# Designing an antibody against Yersinia pestis TusE

The target is the sulfurtransferase TusE from Yersinia pestis: MLEFEGRIIDTDAQGYLKNSTDWSEALAPVLAEQEGITLTEPHWEVVRFVRAFYQEFNTSPAIRMLVKAMAQKYGEEKGNSRYLYRLFPKGPAKQATKIAGLPKPVKCI

The starting antibody Fv, numbered sequentially along each chain, is: VH: EVQLVQSGAEVKKPGESLKISCKGSGYTFARFTIAWVRQMPGKGLEWMGMILPEYSIIRYSPSFQGQVTISADKSITTAYLQWSSLKASDTAMYYCARTDSLGIRALDYWGQGTLVTVSS VL: DIVMTQTPLSSPVTLGQPASISCRSSQSLVDFEGNTPLSWLQQRPGQPPRLLIYKVSNRFSGVPDRFSGSGAGTDFTLKISRVEAEDVGVYYCMQSLNGLATFGGGTKVEIK

The two are predicted to dock like this:
């Protein structure tokens, strides 16, 4: 759980929102701080992309999908894993999904 | 030039299986969604589902979930629509169409259609 | 499912006169980025559909400027400023807000 604007926001042990409807652009910096990240405009480009991807496809992008899509939209300079790991050191797909307030990716094992 | 070329007309009996195809050319096939659209005789358009081959993502309209299978083969730039057991009510024109789902989000190029007739 | 309701069902028009087609969605089509994935298609007799307008008001490549789209939220309009003989056909609106697209029921434009 975390406190935001006088409310208690429900999160799991890994920091994912339990209720995606609790997300807002104002909440995203707070989620990022818990990941050790100060959101900048480059971070927001990725976070917004991840939210748009989820809205369209009902899933969060894995790292390979994220790299390809960022390359397609922003070019190879931003569409590579080195750039994305610089922004999200603990894992771009996981951290960007968390900050975007989206469910963790479901992988069928 | 962007082209979507569909397989030819089909005449089938109820209970038979069928797989129709949509071959894309003139663009990077895997980067665009292929949607399947049904048009029953004299009726409007019905969105059935889509595939985004780059990411192996498939989504179905609730009305068609479990009724058809959508797939693609990137190596031959071809999408498929498939029935395991046809019904007479499957008689329709079937279109494929593409979109840049993270871009313009519209069906910008269309195949010529595949007429499927299912009759006893 | 987002229901798309088109009016009128049929629009007989005199050559050179305007036509206007309405499309209403059962819920707002504005996404979290402020985009509205609402498009208009034309299907001429015996042909596949073709794209006219995407994202409410953007004309697709090769579409004449007599076609224009407008609207916001739940109410959208396709206008043909001066109907030509080649404009005969059925027009559909389509939404793809959550990646699960739906079409309106269609509006037949014909010359009277």
């Amino acid at each position: 759980m975390l406190e935001f604007e006088g409310r208690i926001i429900d999160t799991d042990a890994q920091g994912y929102l339990k209720n995606s409807t609790d997300w807002s652009e104002a909440l995203a910096p707070v989620l990022a701080e818990q990941e050790g990240i100060t959101l900048t405009e480059p971070h927001w480009e990725v976070v917004r992309f991840v939210r748009a991807f989820y809205q369209e496809f009902n899933t969060s992008p894995a790292i390979r999908m994220l790299v390809k899509a960022m390359a397609q939209k922003y070019g190879e300079e931003k569409g590579n894993s080195r750039y994305l790991y610089r922004l999200f050191p603990k894992g771009p797909a996981k951290q960007a999904t968390k900050i975007a307030g989206l469910p963790k990716p479901v992988k069928c094992i | 030039e962007v082209q979507l070329v569909q397989s030819g007309a089909e005449v089938k009996k109820p209970g038979e299986s069928l797989k129709i195809s949509c071959k894309g050319s003139g663009y990077t096939f895997a980067r665009f969604t292929i949607a399947w659209v049904r048009q029953m005789p004299g009726k409007g358009l019905e969105w059935m589902g889509m595939i985004l081959p780059e990411y192996s993502i498939i989504r179905y309209s609730p009305s068609f979930q479990g009724q058809v299978t959508i797939s693609a083969d990137k190596s031959i730039t071809t999408a498929y629509l498939q029935w395991s057991s046809l019904k007479a009510s499957d008689t329709a024109m079937y279109y494929c169409a593409r979109t840049d789902s993270l871009g313009i989000r519209a069906l910008d190029y269309w195949g010529q259609g595949t007429l499927v007739t299912v009759s006893s | 499912d987002i229901v798309m309701t088109q009016t009128p069902l049929s629009s007989p028009v005199t050559l050179g006169q305007p036509a206007s087609i309405s499309c209403r969605s059962s819920q707002s089509l504005v996404d979290f980025e402020g985009n509205t994935p609402l498009s208009w298609l034309q299907q001429r007799p015996g042909q596949p559909p073709r794209l006219l307008i995407y994202k409410v008001s953007n004309r697709f490549s090769g579409v004449p400027d007599r076609f224009s789209g407008s609207g916001a939220g739940t109410d959208f309009t396709l206008k043909i400023s001066r109907v030509e003989a080649e404009d005969v056909g059925v027009y559909y609106c389509m939404q793809s807000l959550n990646g699960l697209a739906t079409f309106g029921g269609g509006t037949k434009v014909e010359i009277k």

All structures and binding outcomes here are computed predictions, not measurements.

Trial 1. Q: True or false: heavy L107M weakens predicted binding. A: False; it barely shifts. Neither leucine nor methionine at this CDR-H3 position makes steady contact with the target, which may explain the tolerance. The starting design stays.

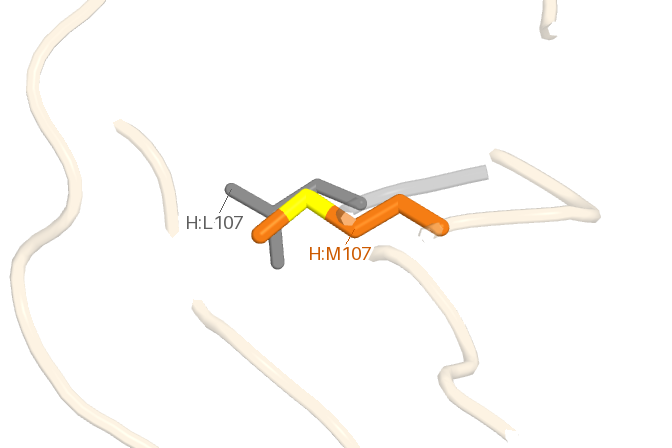
Heavy L107M, with the old side chain gray and the new one orange; target residues, blue in close-ups, are too distant to appear. Here and below, any dashes link polar atoms that lie close in one sampled model; the discussion ignores those that don't recur across predictions.

Trial 2. Q: Would heavy R105Y be a step backward? A: Yes, predicted binding worsens sharply. This CDR-H3 arginine forms a salt bridge with target E56, which neutral tyrosine cannot do. The variant has no reliable modelled placement, so the lost charge is only a possible cause.

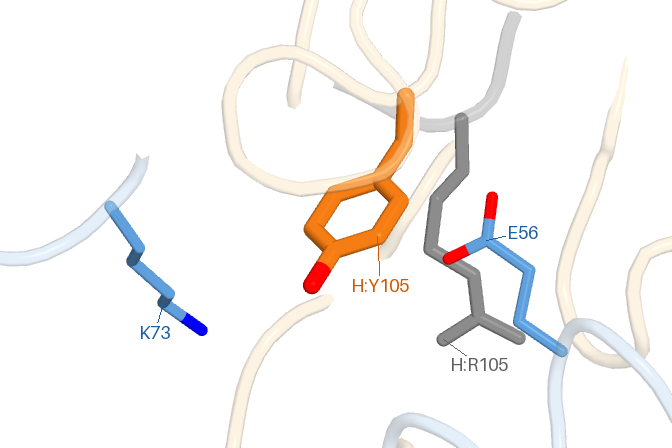
Heavy R105Y with target E56 and K73.

Trial 3. Q: Which better describes heavy R59H + light F32Y: a stronger predicted binder than the best design so far, or a weaker one? A: A much weaker one. Heavy R59 in CDR-H2 normally hydrogen-bonds to the target E56 backbone and rests against target F57, while light F32 in CDR-L1 meets target R51, A52 and Q55. The new complex is too uncertain to interpret, and neither change can be blamed alone.

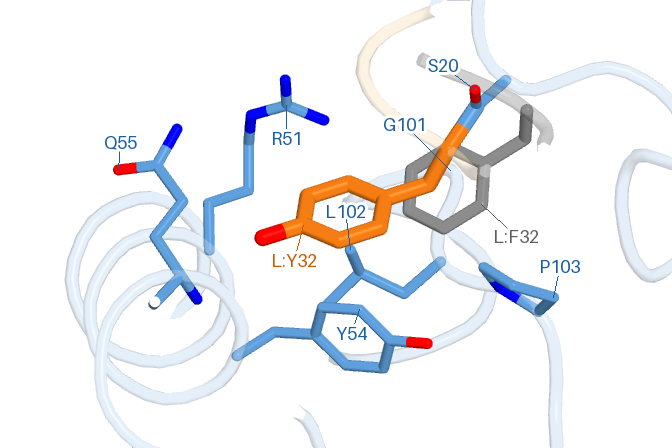
Light F32Y, with the old binder overlaid on the new pose, near target R51, Y54 and Q55.

Trial 4. Q: True or false: heavy S101W makes a weaker predicted binder. A: False, it makes a stronger one and is kept. The CDR-H3 serine hydrogen-bonds to target E56 and touches F57, whereas tryptophan spreads across target F49, F53, E56 and F57. Covering this aromatic patch apparently outweighs losing both the hydrogen bond and the heavy R105 salt bridge.

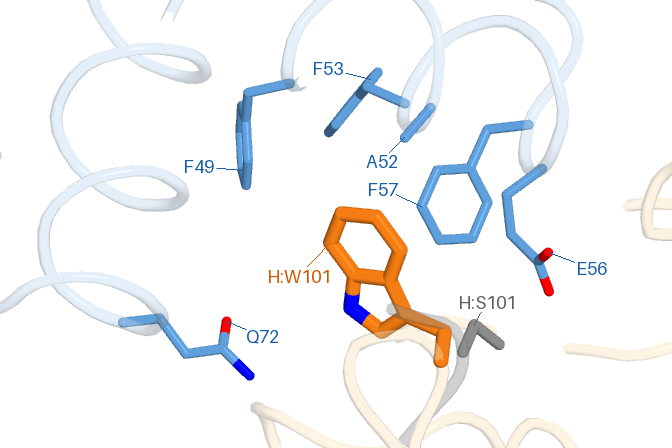
Heavy S101W with target F49, F53, E56 and F57.

Trial 5. Q: Would heavy R59M set this binder back? A: Yes, modelled binding worsens. Methionine lies against target E56 and F57 but cannot reproduce arginine's hydrogen bond to the E56 backbone. Nonpolar contact alone seems insufficient here.

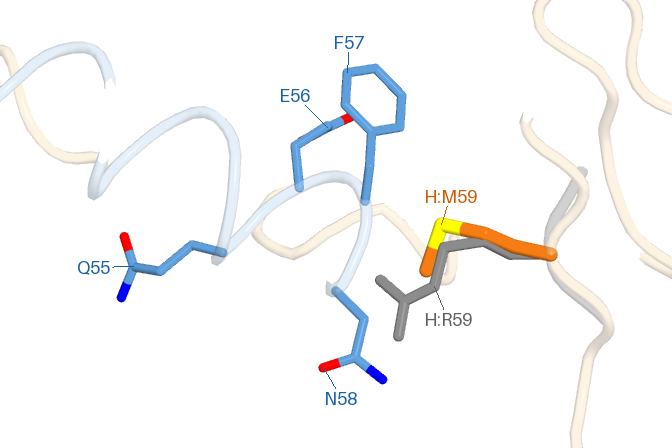
Heavy R59M with target Q55, E56, F57 and N58.

Trial 6. Q: Is heavy R59N + heavy R105G predicted to bind more strongly or more weakly than the best design so far? A: Far more weakly. Asparagine hydrogen-bonds to the target backbone at F57 instead of E56 and loses arginine's packing against F57. Heavy position 105 has no steady contact before or after, though glycine might loosen the loop. The two effects cannot be separated.

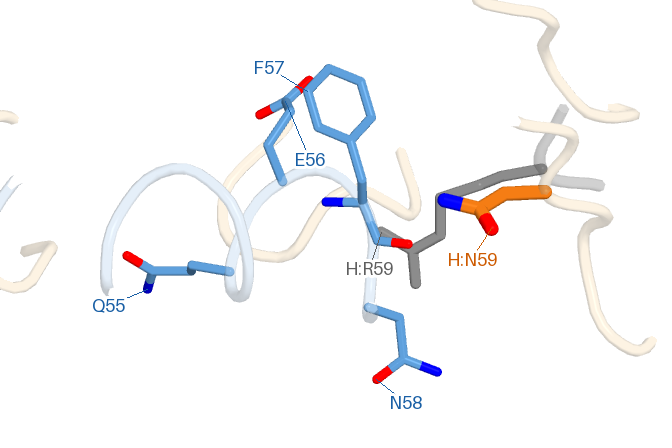
Heavy R59N with target Q55, E56, F57 and N58.

Trial 7. Q: True or false: heavy I57Q + light F32Q lowers predicted affinity. A: True. In CDR-H2, glutamine keeps isoleucine's contacts with target F53 and F57, but puts a polar group beside their rings. In CDR-L1, phenylalanine's packing against target R48, R51 and A52 gives way to a hydrogen bond with R51. Either loss of nonpolar surface could be responsible.

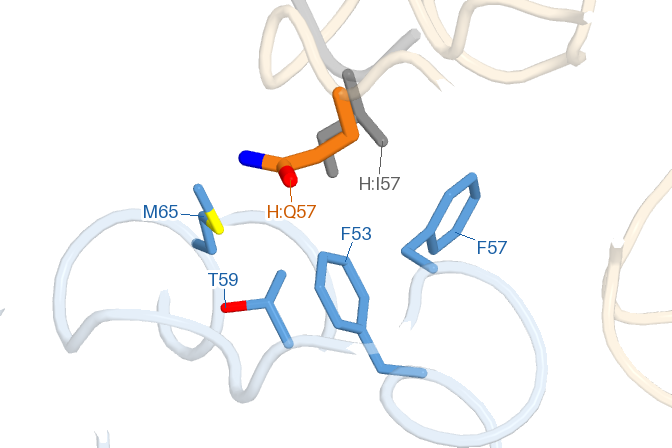
Heavy I57Q with target F53, F57, T59 and M65.

Trial 8. Q: Would heavy G103Y + light P37Y be a step backward? A: No, it is a predicted step forward, and both changes are kept. Neither original residue steadily touches the target, while heavy Y103 grazes target K73 and light Y37 brushes target Q55. Heavy R105 also regains its salt bridge with target E56, and light D31 gains a hydrogen bond to target Q55. The benefit may be partly indirect, and neither tyrosine can claim it alone.

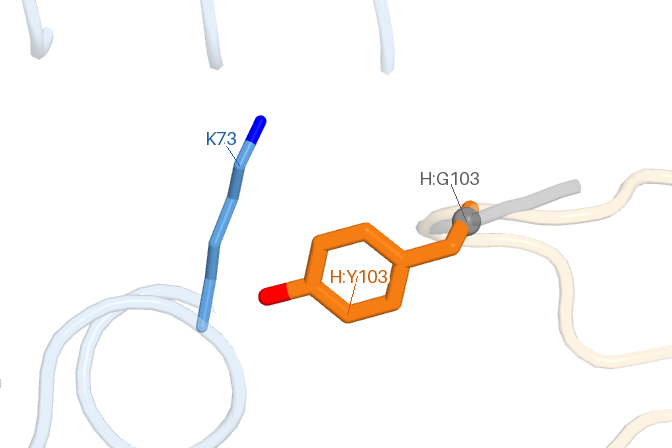
Heavy G103Y with target K73.

Trial 9. Q: Which describes heavy L52I + heavy L102N: stronger or weaker predicted binding than the best design so far? A: Much weaker. Heavy L52 normally sits against target F57, and heavy L102 against target F49, Q72 and K73. Isoleucine branches differently and asparagine is polar, so either could spoil the fit, but no trustworthy model of the complex emerges to show how.

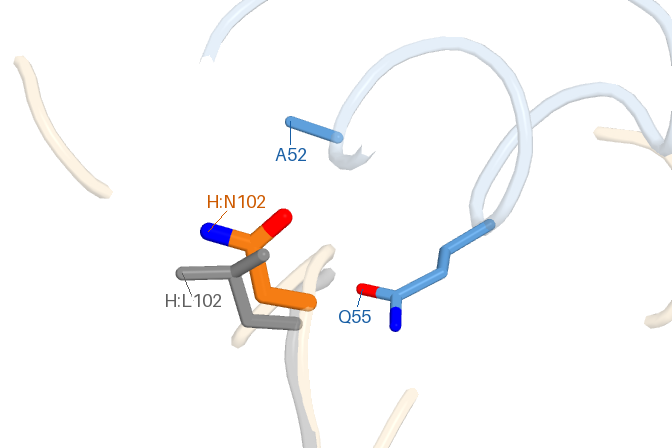
Heavy L102N, with the old binder overlaid on the new pose, near target A52 and Q55.

Trial 10. Q: True or false: heavy I57V weakens computed binding. A: True. Isoleucine reaches target F53 and F57, while valine, a carbon shorter, reaches only F57. Light D31 also loses its hold on target Q55. The position seems to need reach as well as nonpolar character.

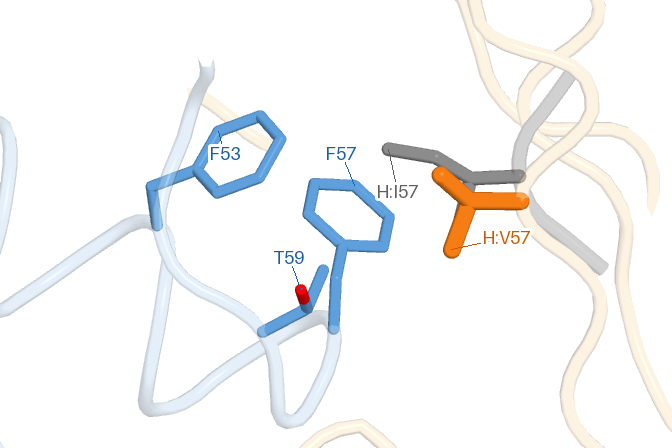
Heavy I57V with target F53, F57 and T59.

Trial 11. Q: Would heavy R31D be a step backward? A: No, the prediction is more like standing still. This CDR-H1 residue touches and hydrogen-bonds to target Q72 before and after, perhaps explaining why charge reversal is tolerated. Salt bridges from heavy E54 and R105 disappear without evident cost. The change is not kept.

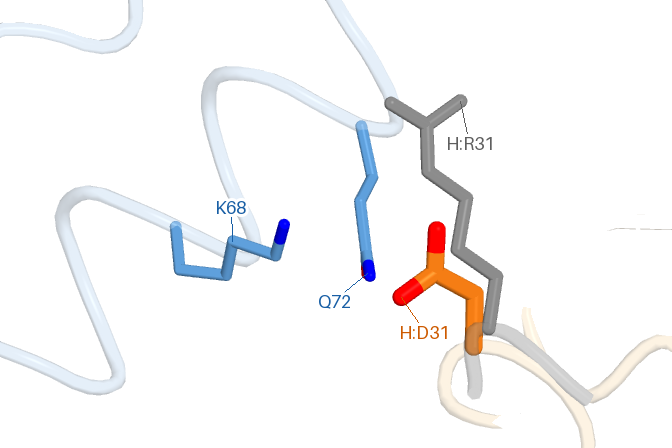
Heavy R31D with target K68 and Q72.

Trial 12. Q: Is light E33L a stronger or a weaker predicted binder than the best design so far? A: A weaker one. The CDR-L1 glutamate only skims target R48 and A52, whereas leucine settles against R48. A negative charge may suit that arginine's surroundings better, although heavy R31 and L102 also lose packing against target Q72.

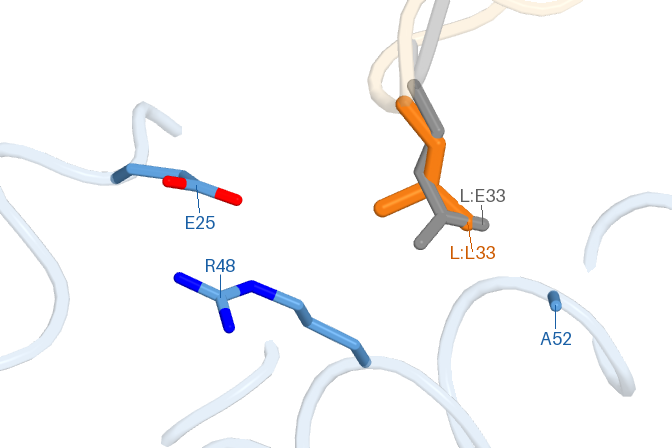
Light E33L with target E25, R48 and A52.

Trial 13. Q: True or false: heavy R31K reduces predicted affinity. A: False; it hardly moves, and arginine stays. Lysine preserves both the packing and the hydrogen bond with target Q72. That bond comes from the antibody's backbone, so it probably depends little on the side chain.

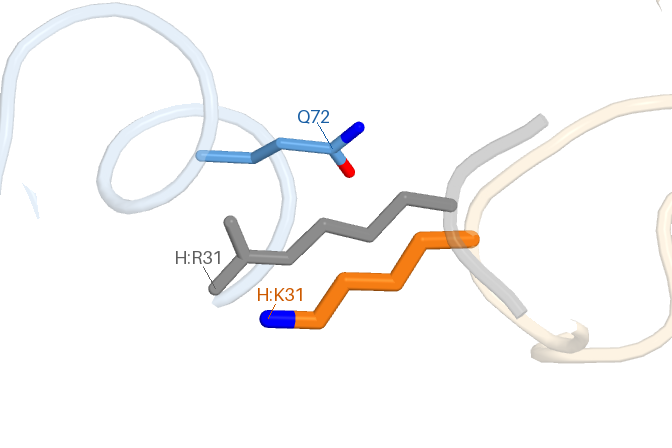
Heavy R31K with target Q72.

Trial 14. Q: Would heavy Y55F be a setback? A: No, predicted binding improves, and the change is kept. The CDR-H2 tyrosine contacts target M65, K68 and A69, with hydrogen bonds to Q72 and the A69 backbone. Phenylalanine gives up those bonds and nestles against target F53, M65 and K68. Removing the hydroxyl plausibly lets the ring fit the nonpolar patch better.

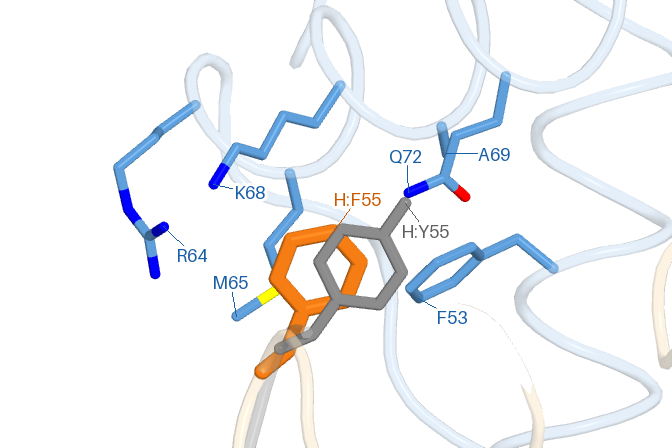
Heavy Y55F with target F53, M65, K68, A69 and Q72.

Trial 15. Q: Which better describes light Y37Q: a stronger predicted binder than the best design so far, or a weaker one? A: Neither; it is about equivalent, and tyrosine stays. Glutamine loses the faint contact with target Q55, while light F32 picks up contacts with that residue, possibly compensating.

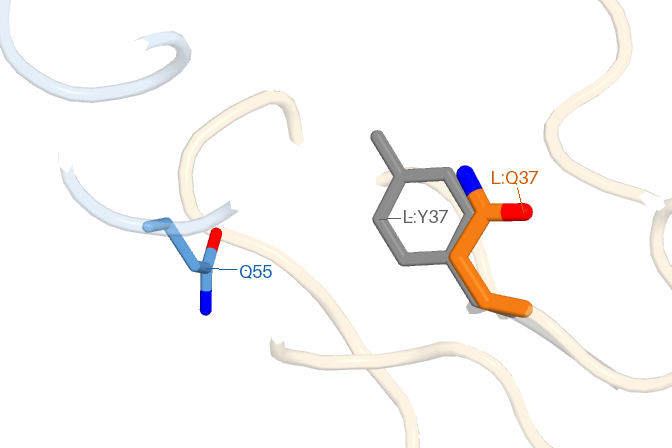
Light Y37Q with target Q55.

Trial 16. Q: True or false: light F32Y alone weakens modelled binding. A: True. Phenylalanine lies along target R48, R51 and A52, but tyrosine misses R51, and heavy W101 loses contact with target F49. The added hydroxyl may shift how the antibody sits on this helix.

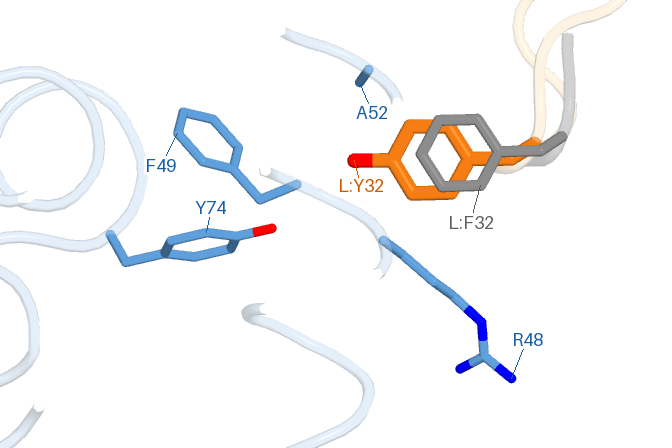
Light F32Y, with the old binder overlaid on the new pose, near target R48, F49, A52 and Y74.

Trial 17. Q: Would light D31Q be a step backward? A: No, predicted binding holds about level. Like aspartate, glutamine at this CDR-L1 position hydrogen-bonds to target Q55, suggesting that the negative charge is dispensable. The change is not carried forward.

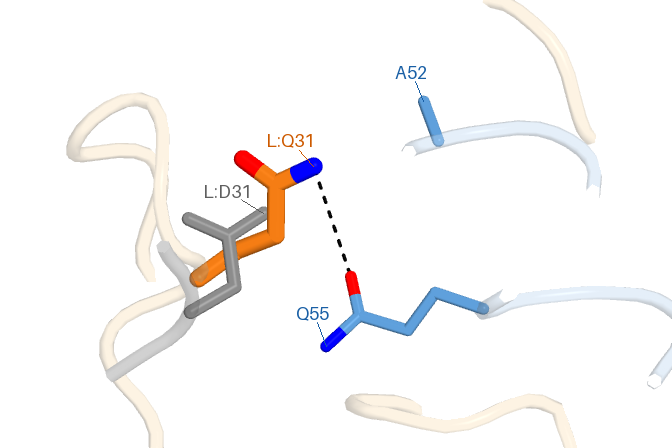
Light D31Q with target A52 and Q55.

The best design overall carries heavy Y55F + heavy S101W + heavy G103Y + light P37Y and is predicted to bind far better than the start, with a confidently modelled interface.

Its sequence is: VH: EVQLVQSGAEVKKPGESLKISCKGSGYTFARFTIAWVRQMPGKGLEWMGMILPEFSIIRYSPSFQGQVTISADKSITTAYLQWSSLKASDTAMYYCARTDWLYIRALDYWGQGTLVTVSS VL: DIVMTQTPLSSPVTLGQPASISCRSSQSLVDFEGNTYLSWLQQRPGQPPRLLIYKVSNRFSGVPDRFSGSGAGTDFTLKISRVEAEDVGVYYCMQSLNGLATFGGGTKVEIK

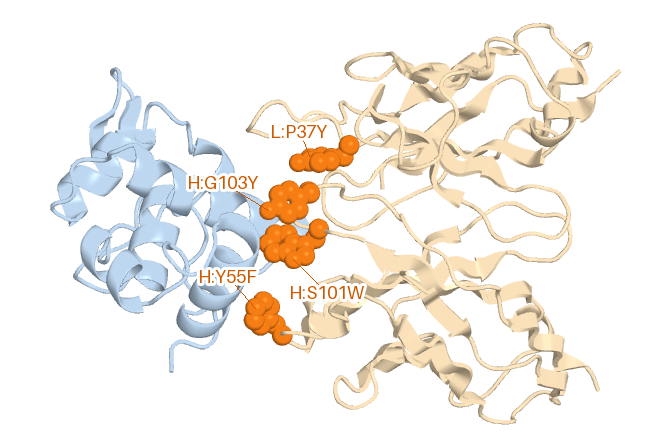
The final complex, with the target pale blue, the binder pale orange and side chains that differ from the start as orange spheres.

The predictions favor a binder that covers TusE's helical patch of F49, F53, F57 and M65 with large nonpolar side chains. Tryptophan at heavy 101 and phenylalanine at heavy 55 each help, even at the expense of hydrogen bonds, and isoleucine beats valine at heavy 57. Heavy M50, L52 and L102 complete this surface, though none is tested alone.

Around that patch, the predictions favor arginine at heavy 59 for the target E56 backbone, arginine at heavy 105 near the E56 side chain, phenylalanine at light 32 against target R48, R51 and A52, and glutamate at light 33 near target R48. Tyrosines at heavy 103 and light 37 help when introduced together, although the latter can become glutamine. Heavy 31, heavy 107 and light 31 tolerate the replacements tried.

The changes to avoid, by these predictions, are shortening heavy I57, replacing heavy R59 or R105, making light F32 more polar, and trading light E33's charge for a nonpolar side chain. Polar replacements at heavy 57 and 102 also look risky, although that evidence comes only from paired changes.